The target is a DUF5615 domain-containing protein from Chloroflexota, possibly one domain of a longer chain. Its binding site is a largely hydrophobic strand flanked by helices and arginine-bearing loops.

Target sequence: MPTSISFLVDENLPLDVAVALRDAGHDVLYVREGEYRGASDEVLWDLAAIQRRILITRDLDFPLRRSPAPAGVILLRVPDTYRRSQIGEVVRNLLAAHDLDQMLGAVTVVRPGYTPRARPIKG

Starting minibinder, 66 residues: KKIRLIRTNGGNNTFYHIRVEDPDDFDSLALALFYAIANASDEEMDEVEERIEEIVKAYNEEEEAQ

The predicted pose of the binder on its target:
């Protein structure tokens, strides 16, 4: 049973994201904090793949078809109006709603505020 | 190799997970579905979800039939 997951947090996300993940006991490489600051999307993709990290980003320009891939990918589709603490709360909600292995081997989109009340009955 | 779309809710968020069964990397169809979800407006999402479920069903049936 894995007790934690390793993450790579893109520098375009606020520190609050890294803090939320670390508070939950996860290993986090936050790009803004260290030697990979300013690295290209390709370098970050390859780094996440080599280190078996889930890549978390708000940027759609990542090269998602490269092989080998990271342990997973999470896109935070958050409005530009969100404050840093609101983005951190999105991550805390993600962690509260899922078992760890649901994010491994997946590409995940997070959409805040959507409620599909009019959605048809599922088969 | 089957694809699944899994939708969950938590707090004030909706989470869409696209998983490929036993992948070495992410399948090009899975990535296309990911981008469709990422780019859809809130108004479009009900229709996008229905369309994706149809595509995934057809794809998975084709994989089984080989």
């Amino acid at each position: 049973m894995p007790t934690s997951i390793s993450f790579l947090v893109d520098e375009n996300l606020p520190l609050d994201v890294a803090v939320a993940l670390r508070d939950a006991g996860h290993d986090v490489l936050y790009v803004r904090e260290g030697e990979y600051r300013g690295a290209s999307d390709e370098v970050l993709w390859d780094l996440a793949a080599i280190q078996r990290r889930i890549l978390i980003t708000r940027d759609l320009d990542f090269p998602l078809r490269r092989s080998p891939a990271p342990a997973g990918v999470i896109l935070l589709r958050v409005p530009d109006t969100y404050r840093r603490s609101q983005i951190g709360e999105v991550v805390r909600n993600l962690l509260a709603a899922h078992d760890l292995d649901q994010m491994l081997g997946a590409v995940t989109v997070v959409r805040p505020g959507y409620t599909p009340r009019a959605r048809p009955i599922k088969g | 190799k089957k694809i699944r779309l899994i939708r969950t809710n938590g707090g004030n968020n909706t989470f869409y997970h696209i998983r490929v069964e036993d992948p070495d990397d992410f399948d090009s169809l899975a990535l296309a579905l990911f981008y469709a979800i990422a780019n859809a407006s809130d108004e479009e999402m009900d229709e996008v979800e229905e369309r994706i479920e149809e595509i995934v069903k057809a794809y998975n049936e084709e994989e089984e039939a080989q």

The binder's second strand pairs with target residues V107 to R111, and its two helices pack alongside. All structures and binding effects here, however reasonable they look, are computed rather than measured. Each mutant is made from the best design so far, initially the starting binder.

What happens with Y16L/R19N/E50Q, which alters the second strand and second helix?

Result: Predicted affinity falls sharply, and the mutant cannot be placed reliably. Binder Y16 normally rests against target R111 and Y114, while binder R19 hydrogen-bonds to the target backbone at D101, Q102 and L104. Shorter replacements may not reach these partners. Binder E50 has no stable contact to lose.

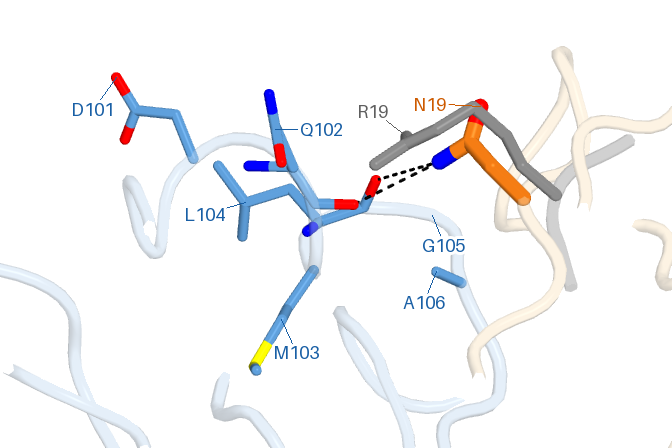
R19N near target D101, Q102 and L104, with the old side chain gray, the new one orange and target residues blue. Dashes in these pictures mark polar contacts in a single prediction; only those that persist from model to model count as bonds in the text.

How does the second strand respond to two new charges, F15E/I18R?

Result: The predicted effect is strongly negative, with no dependable bound structure. Binder F15 originally sits among target L94, H98 and V110, and binder I18 covers target V107. Burying charges on these mostly nonpolar surfaces is probably costly.

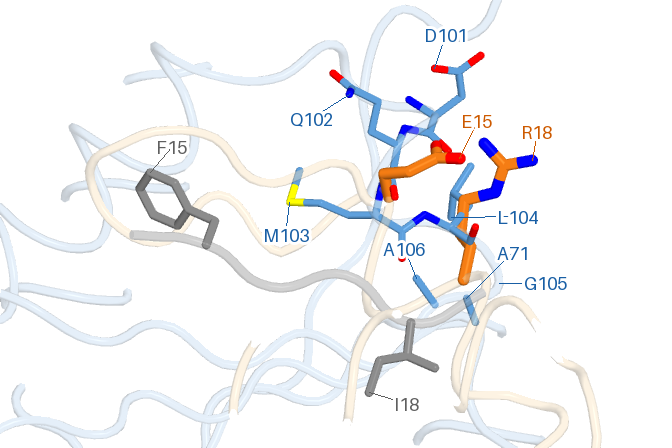
F15E/I18R overlaid on the earlier pose, near target Q102, L104 and A106.

What about T14D/S41Y, in the second strand and the loop between the helices?

Result: Predicted affinity falls steeply, leaving the binding mode uncertain. Both original residues hydrogen-bond to target R111 through their backbones, and the threonine also bonds to target Y114. Aspartate favors strands less than threonine does, and tyrosine may crowd the loop.

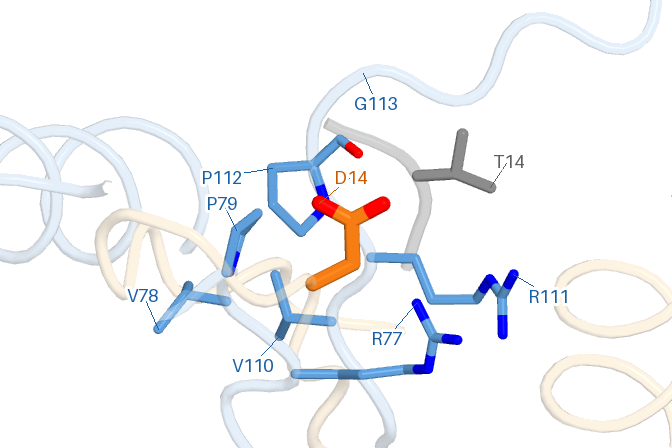
T14D overlaid on the earlier pose, near target R111, P112 and G113.

What does F15W/A38D/M45F do across the second strand and both helices?

Result: The predicted effect is large and negative, and no clear complex emerges. Tryptophan may overfill the space beside target L94, and phenylalanine may fit target R111 and Y114 less well than flexible methionine. Binder A38 bonds to target R77 through its backbone, which requires no acidic side chain.

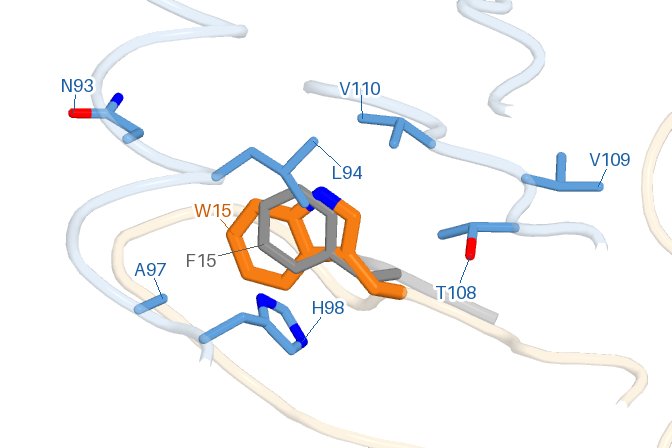
F15W beside target L94, H98 and V110.

How does R19L/F26D/I37Y fare, spanning the second strand, a loop and the first helix?

Result: Predicted affinity falls far, with no trustworthy placement. Leucine cannot reproduce arginine's side-chain hydrogen bonds, and aspartate seems a poor replacement for a ring lying against target A69 and V107. Tyrosine also adds bulk where binder I37 meets target V109.

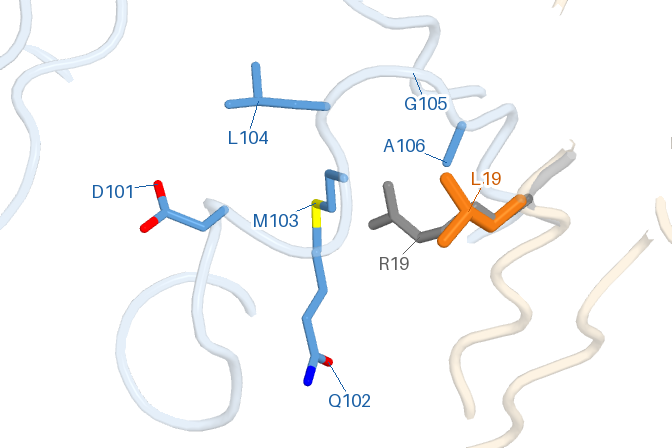
R19L beside target D101, Q102 and L104.

And if that tyrosine has a different partner, in I18M/I37Y?

Result: Again the predicted effect is strongly negative and the pose unresolved. The binder's isoleucines cover target V107 and V109, which may prefer compact, branched neighbors. I37Y is a suspect in both mutants, although neither isolates it.

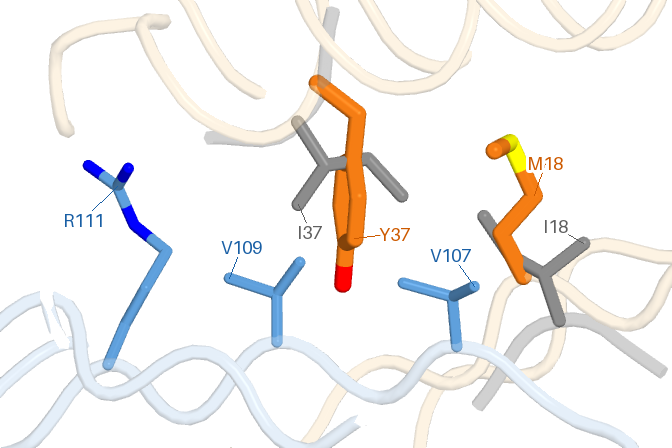
I18M/I37Y with target V107, V109 and R111.

What follows from T14P/E53Q, in the second strand and second helix?

Result: Predicted affinity falls sharply. Proline keeps the backbone pairing with target R111 and the packing against target Y114, but loses threonine's hydrogen bond to the latter's backbone. Binder H17 also trades its bond with target T108 for one with Q102, suggesting that proline disturbs the strand. Binder Q53 only grazes the target's tail.

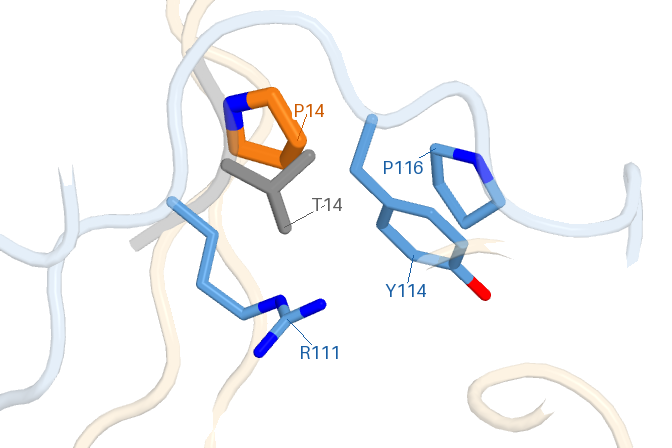
T14P with target R111, Y114 and P116.

How does exchanging three aromatic residues, F15W/Y16I/Y35M, play out?

Result: The predicted effect is heavily negative, with no reliable structure to inspect. Two rings on the pairing strand change, and first-helix Y35 gives up the hydroxyl that probably bonds to the backbone of target F62. Any of these could contribute.

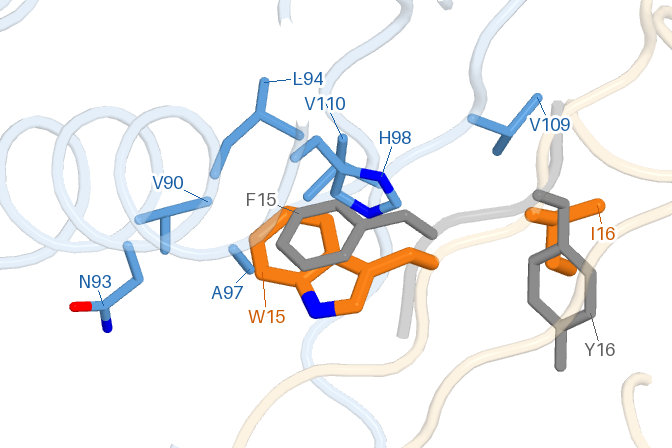
F15W/Y16I near target L94, H98, V109 and V110.

What does R7P/T14V/Y16F do to the two strands?

Result: Predicted affinity falls greatly, and the binder's position becomes uncertain. Valine and phenylalanine roughly preserve shape but remove hydroxyls near target Y114. Proline replaces an arginine lying against target P116 and may distort the first strand, so the hydroxyls cannot be singled out.

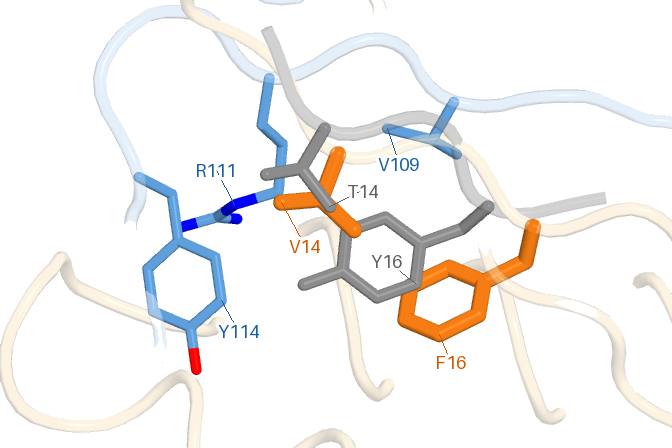
T14V/Y16F overlaid on the earlier pose, with target V109, R111 and Y114.

What comes of N9E/A30V, in the first strand and first helix?

Result: Predicted affinity rises, and both substitutions are carried forward. Binder N9 only brushes target A97, whereas E9 packs against target P116. Binder T14 also gains contact with that proline, and binder V20 extends the backbone pairing to target G105. Like the alanine before it, V30 touches target V107 lightly. A better-seated sheet may explain the gain.

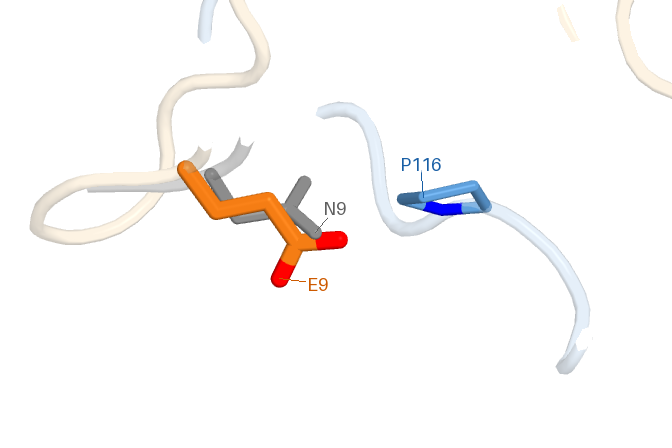
N9E beside target P116.

How does R19K/D24Y/N39M fare, in the second strand, the following loop and the first helix?

Result: The predicted effect is positive, making this the best design so far. Lysine retains hydrogen bonds to the backbone of target D101 and L104. Where aspartate made little contact, binder Y24 packs against and hydrogen-bonds to target R52, and pairs backbones with target A69. Binder M39 settles onto target L60, a good hydrophobic match. Binder D25 gains a salt bridge to target R66, and binder G11 a bond to target N93. The substitutions may share the credit.

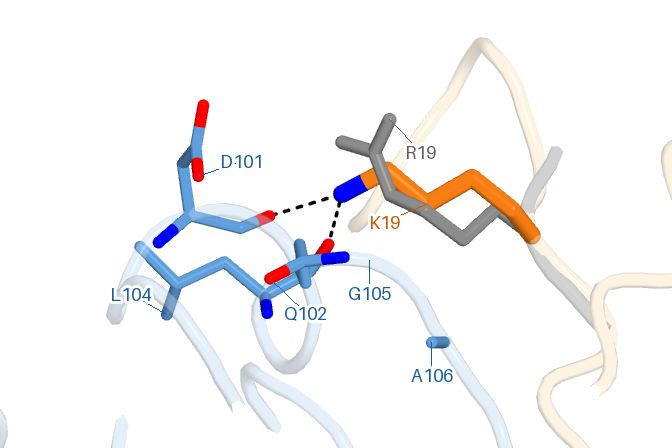
R19K beside target D101, Q102 and L104.

What happens with N13S/D42L, in the second strand and second helix?

Result: Predicted affinity falls steeply. Serine still meets target P112, and leucine still meets target Y114, but binder D42's salt bridge to target R111 disappears. Depriving that arginine of its countercharge is a likely cost.

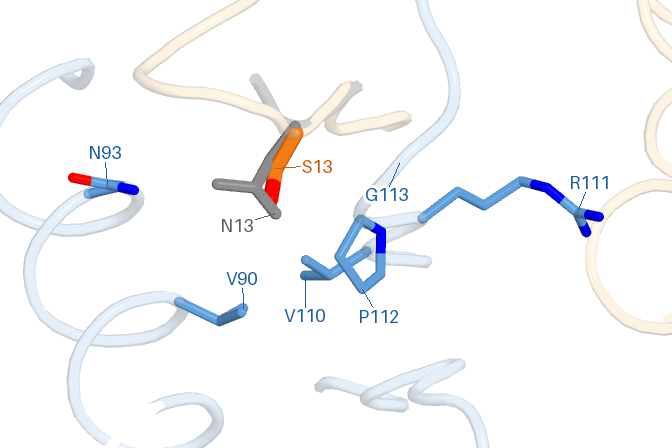
N13S near target V90, N93 and P112.

Does the picture change with D42L/R51E, both in the second helix?

Result: The predicted effect remains strongly negative. Binder position 51 makes no lasting target contact in either form, which points more directly to the lost salt bridge.

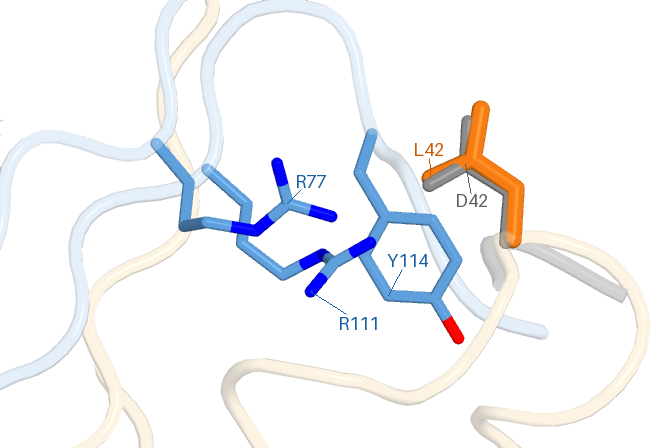
D42L with target R77, R111 and Y114.

What if the leucine accompanies a first-strand substitution, in T8E/D42L?

Result: A large fall in predicted affinity follows. Binder E8 preserves threonine's contacts with target H98, although binder H17 loses its own. The salt bridge is again missing, as is the bond from binder A40 to target R77.

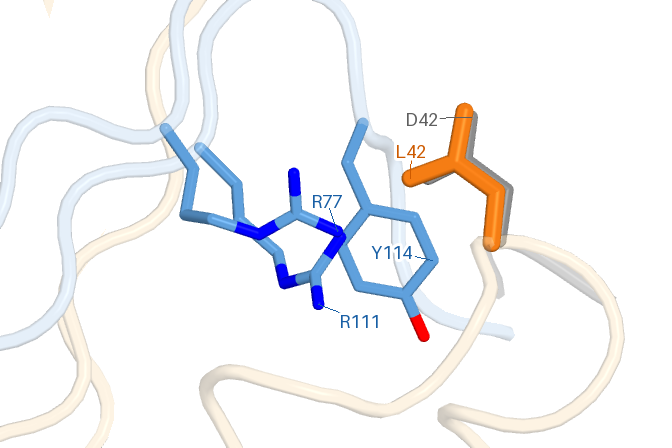
D42L beside target R77, R111 and Y114.

How does T8E/N13S/M45L fare, with binder D42 left in place?

Result: Predicted affinity falls, though less severely. Binder E8 now loses its hold on target H98, and binder S13 only skims target P112, while L45 keeps methionine's packing against target R111 and Y114. The smaller loss fits the idea that D42L drives much of the preceding declines.

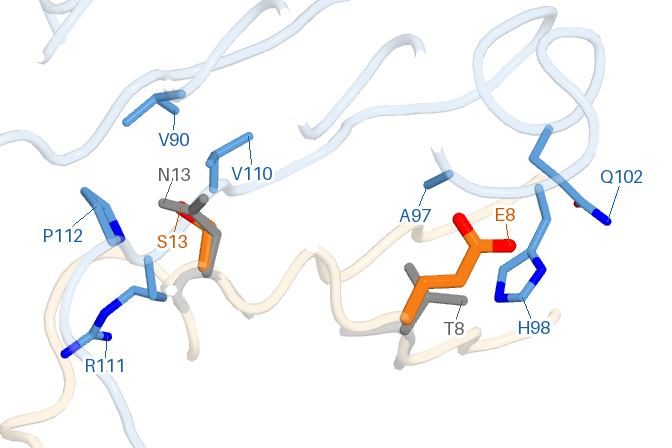
T8E/N13S near target A97, H98 and P112.

What about P23L/D27A/D42E, which alters a loop and lengthens the second-helix acid?

Result: The predicted effect is strongly negative. The two loop positions have little target contact before or after. Glutamate keeps the charge but makes only glancing contact with target R111, suggesting that the salt bridge depends on geometry too.

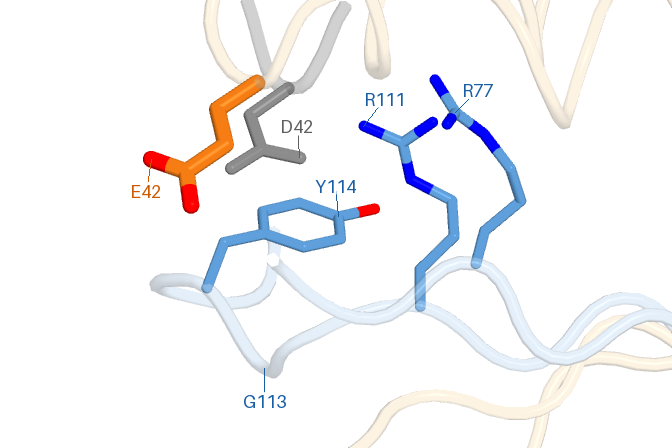
D42E near target R77, R111 and Y114.

What does F15I/Y16A/M39N do, shrinking two strand residues and restoring a first-helix asparagine?

Result: Predicted affinity falls sharply, and no convincing pose remains. Isoleucine and alanine probably cover less of the target around L94 and Y114, and the reversion removes the methionine that rests on target L60.

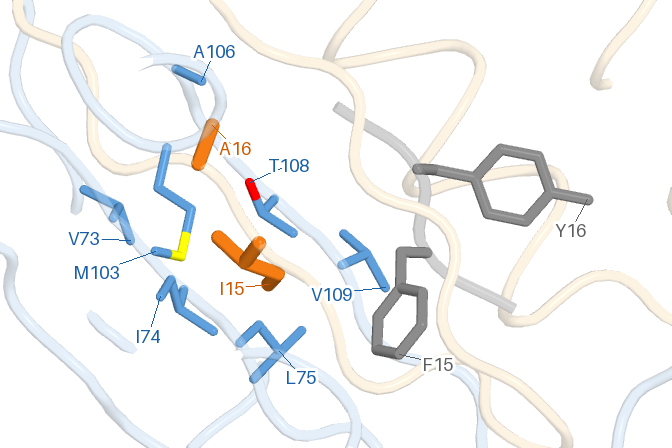
F15I/Y16A overlaid on the earlier pose, near target L75, T108 and V109.

The best design overall carries N9E/R19K/D24Y/A30V/N39M, and its predicted affinity is far above that of the start, with a confidently modelled interface.

Final sequence: KKIRLIRTEGGNNTFYHIKVEDPYDFDSLVLALFYAIAMASDEEMDEVEERIEEIVKAYNEEEEAQ

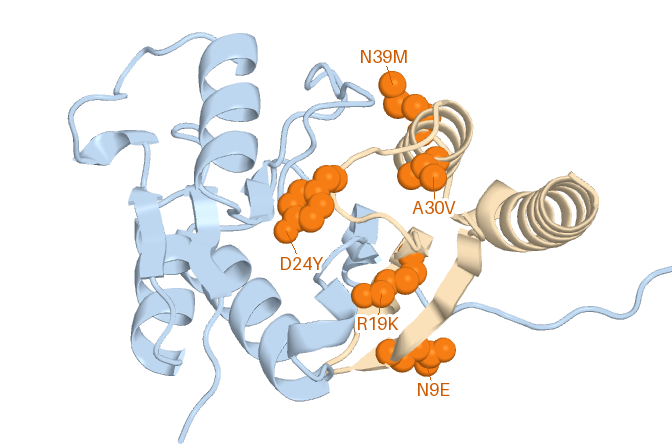
The final complex, with the target pale blue, the binder pale orange and side chains that differ from the start as orange spheres.

The predictions favor a binder strand, positions 14 to 20, paired along target G105 to R111. It carries threonine at 14, the aromatic rings of F15 and Y16, a branched hydrophobic residue at 18 and a long, positive hydrogen-bond donor at 19. Binder F26, L31, F34, Y35 and I37 cover the neighboring nonpolar surface, while a short acid at 42 pairs with target R111. Predicted gains accompany added contacts at the edges: glutamate at 9 against target P116, tyrosine at 24 against target R52, and methionine at 39 against target L60.

The predictions disfavor charges at the hydrophobic positions, proline in the strands, resizing the central aromatics, tyrosine at 37, and replacing D42, even with glutamate. Because every mutant combines substitutions, these preferences for single positions remain inferences.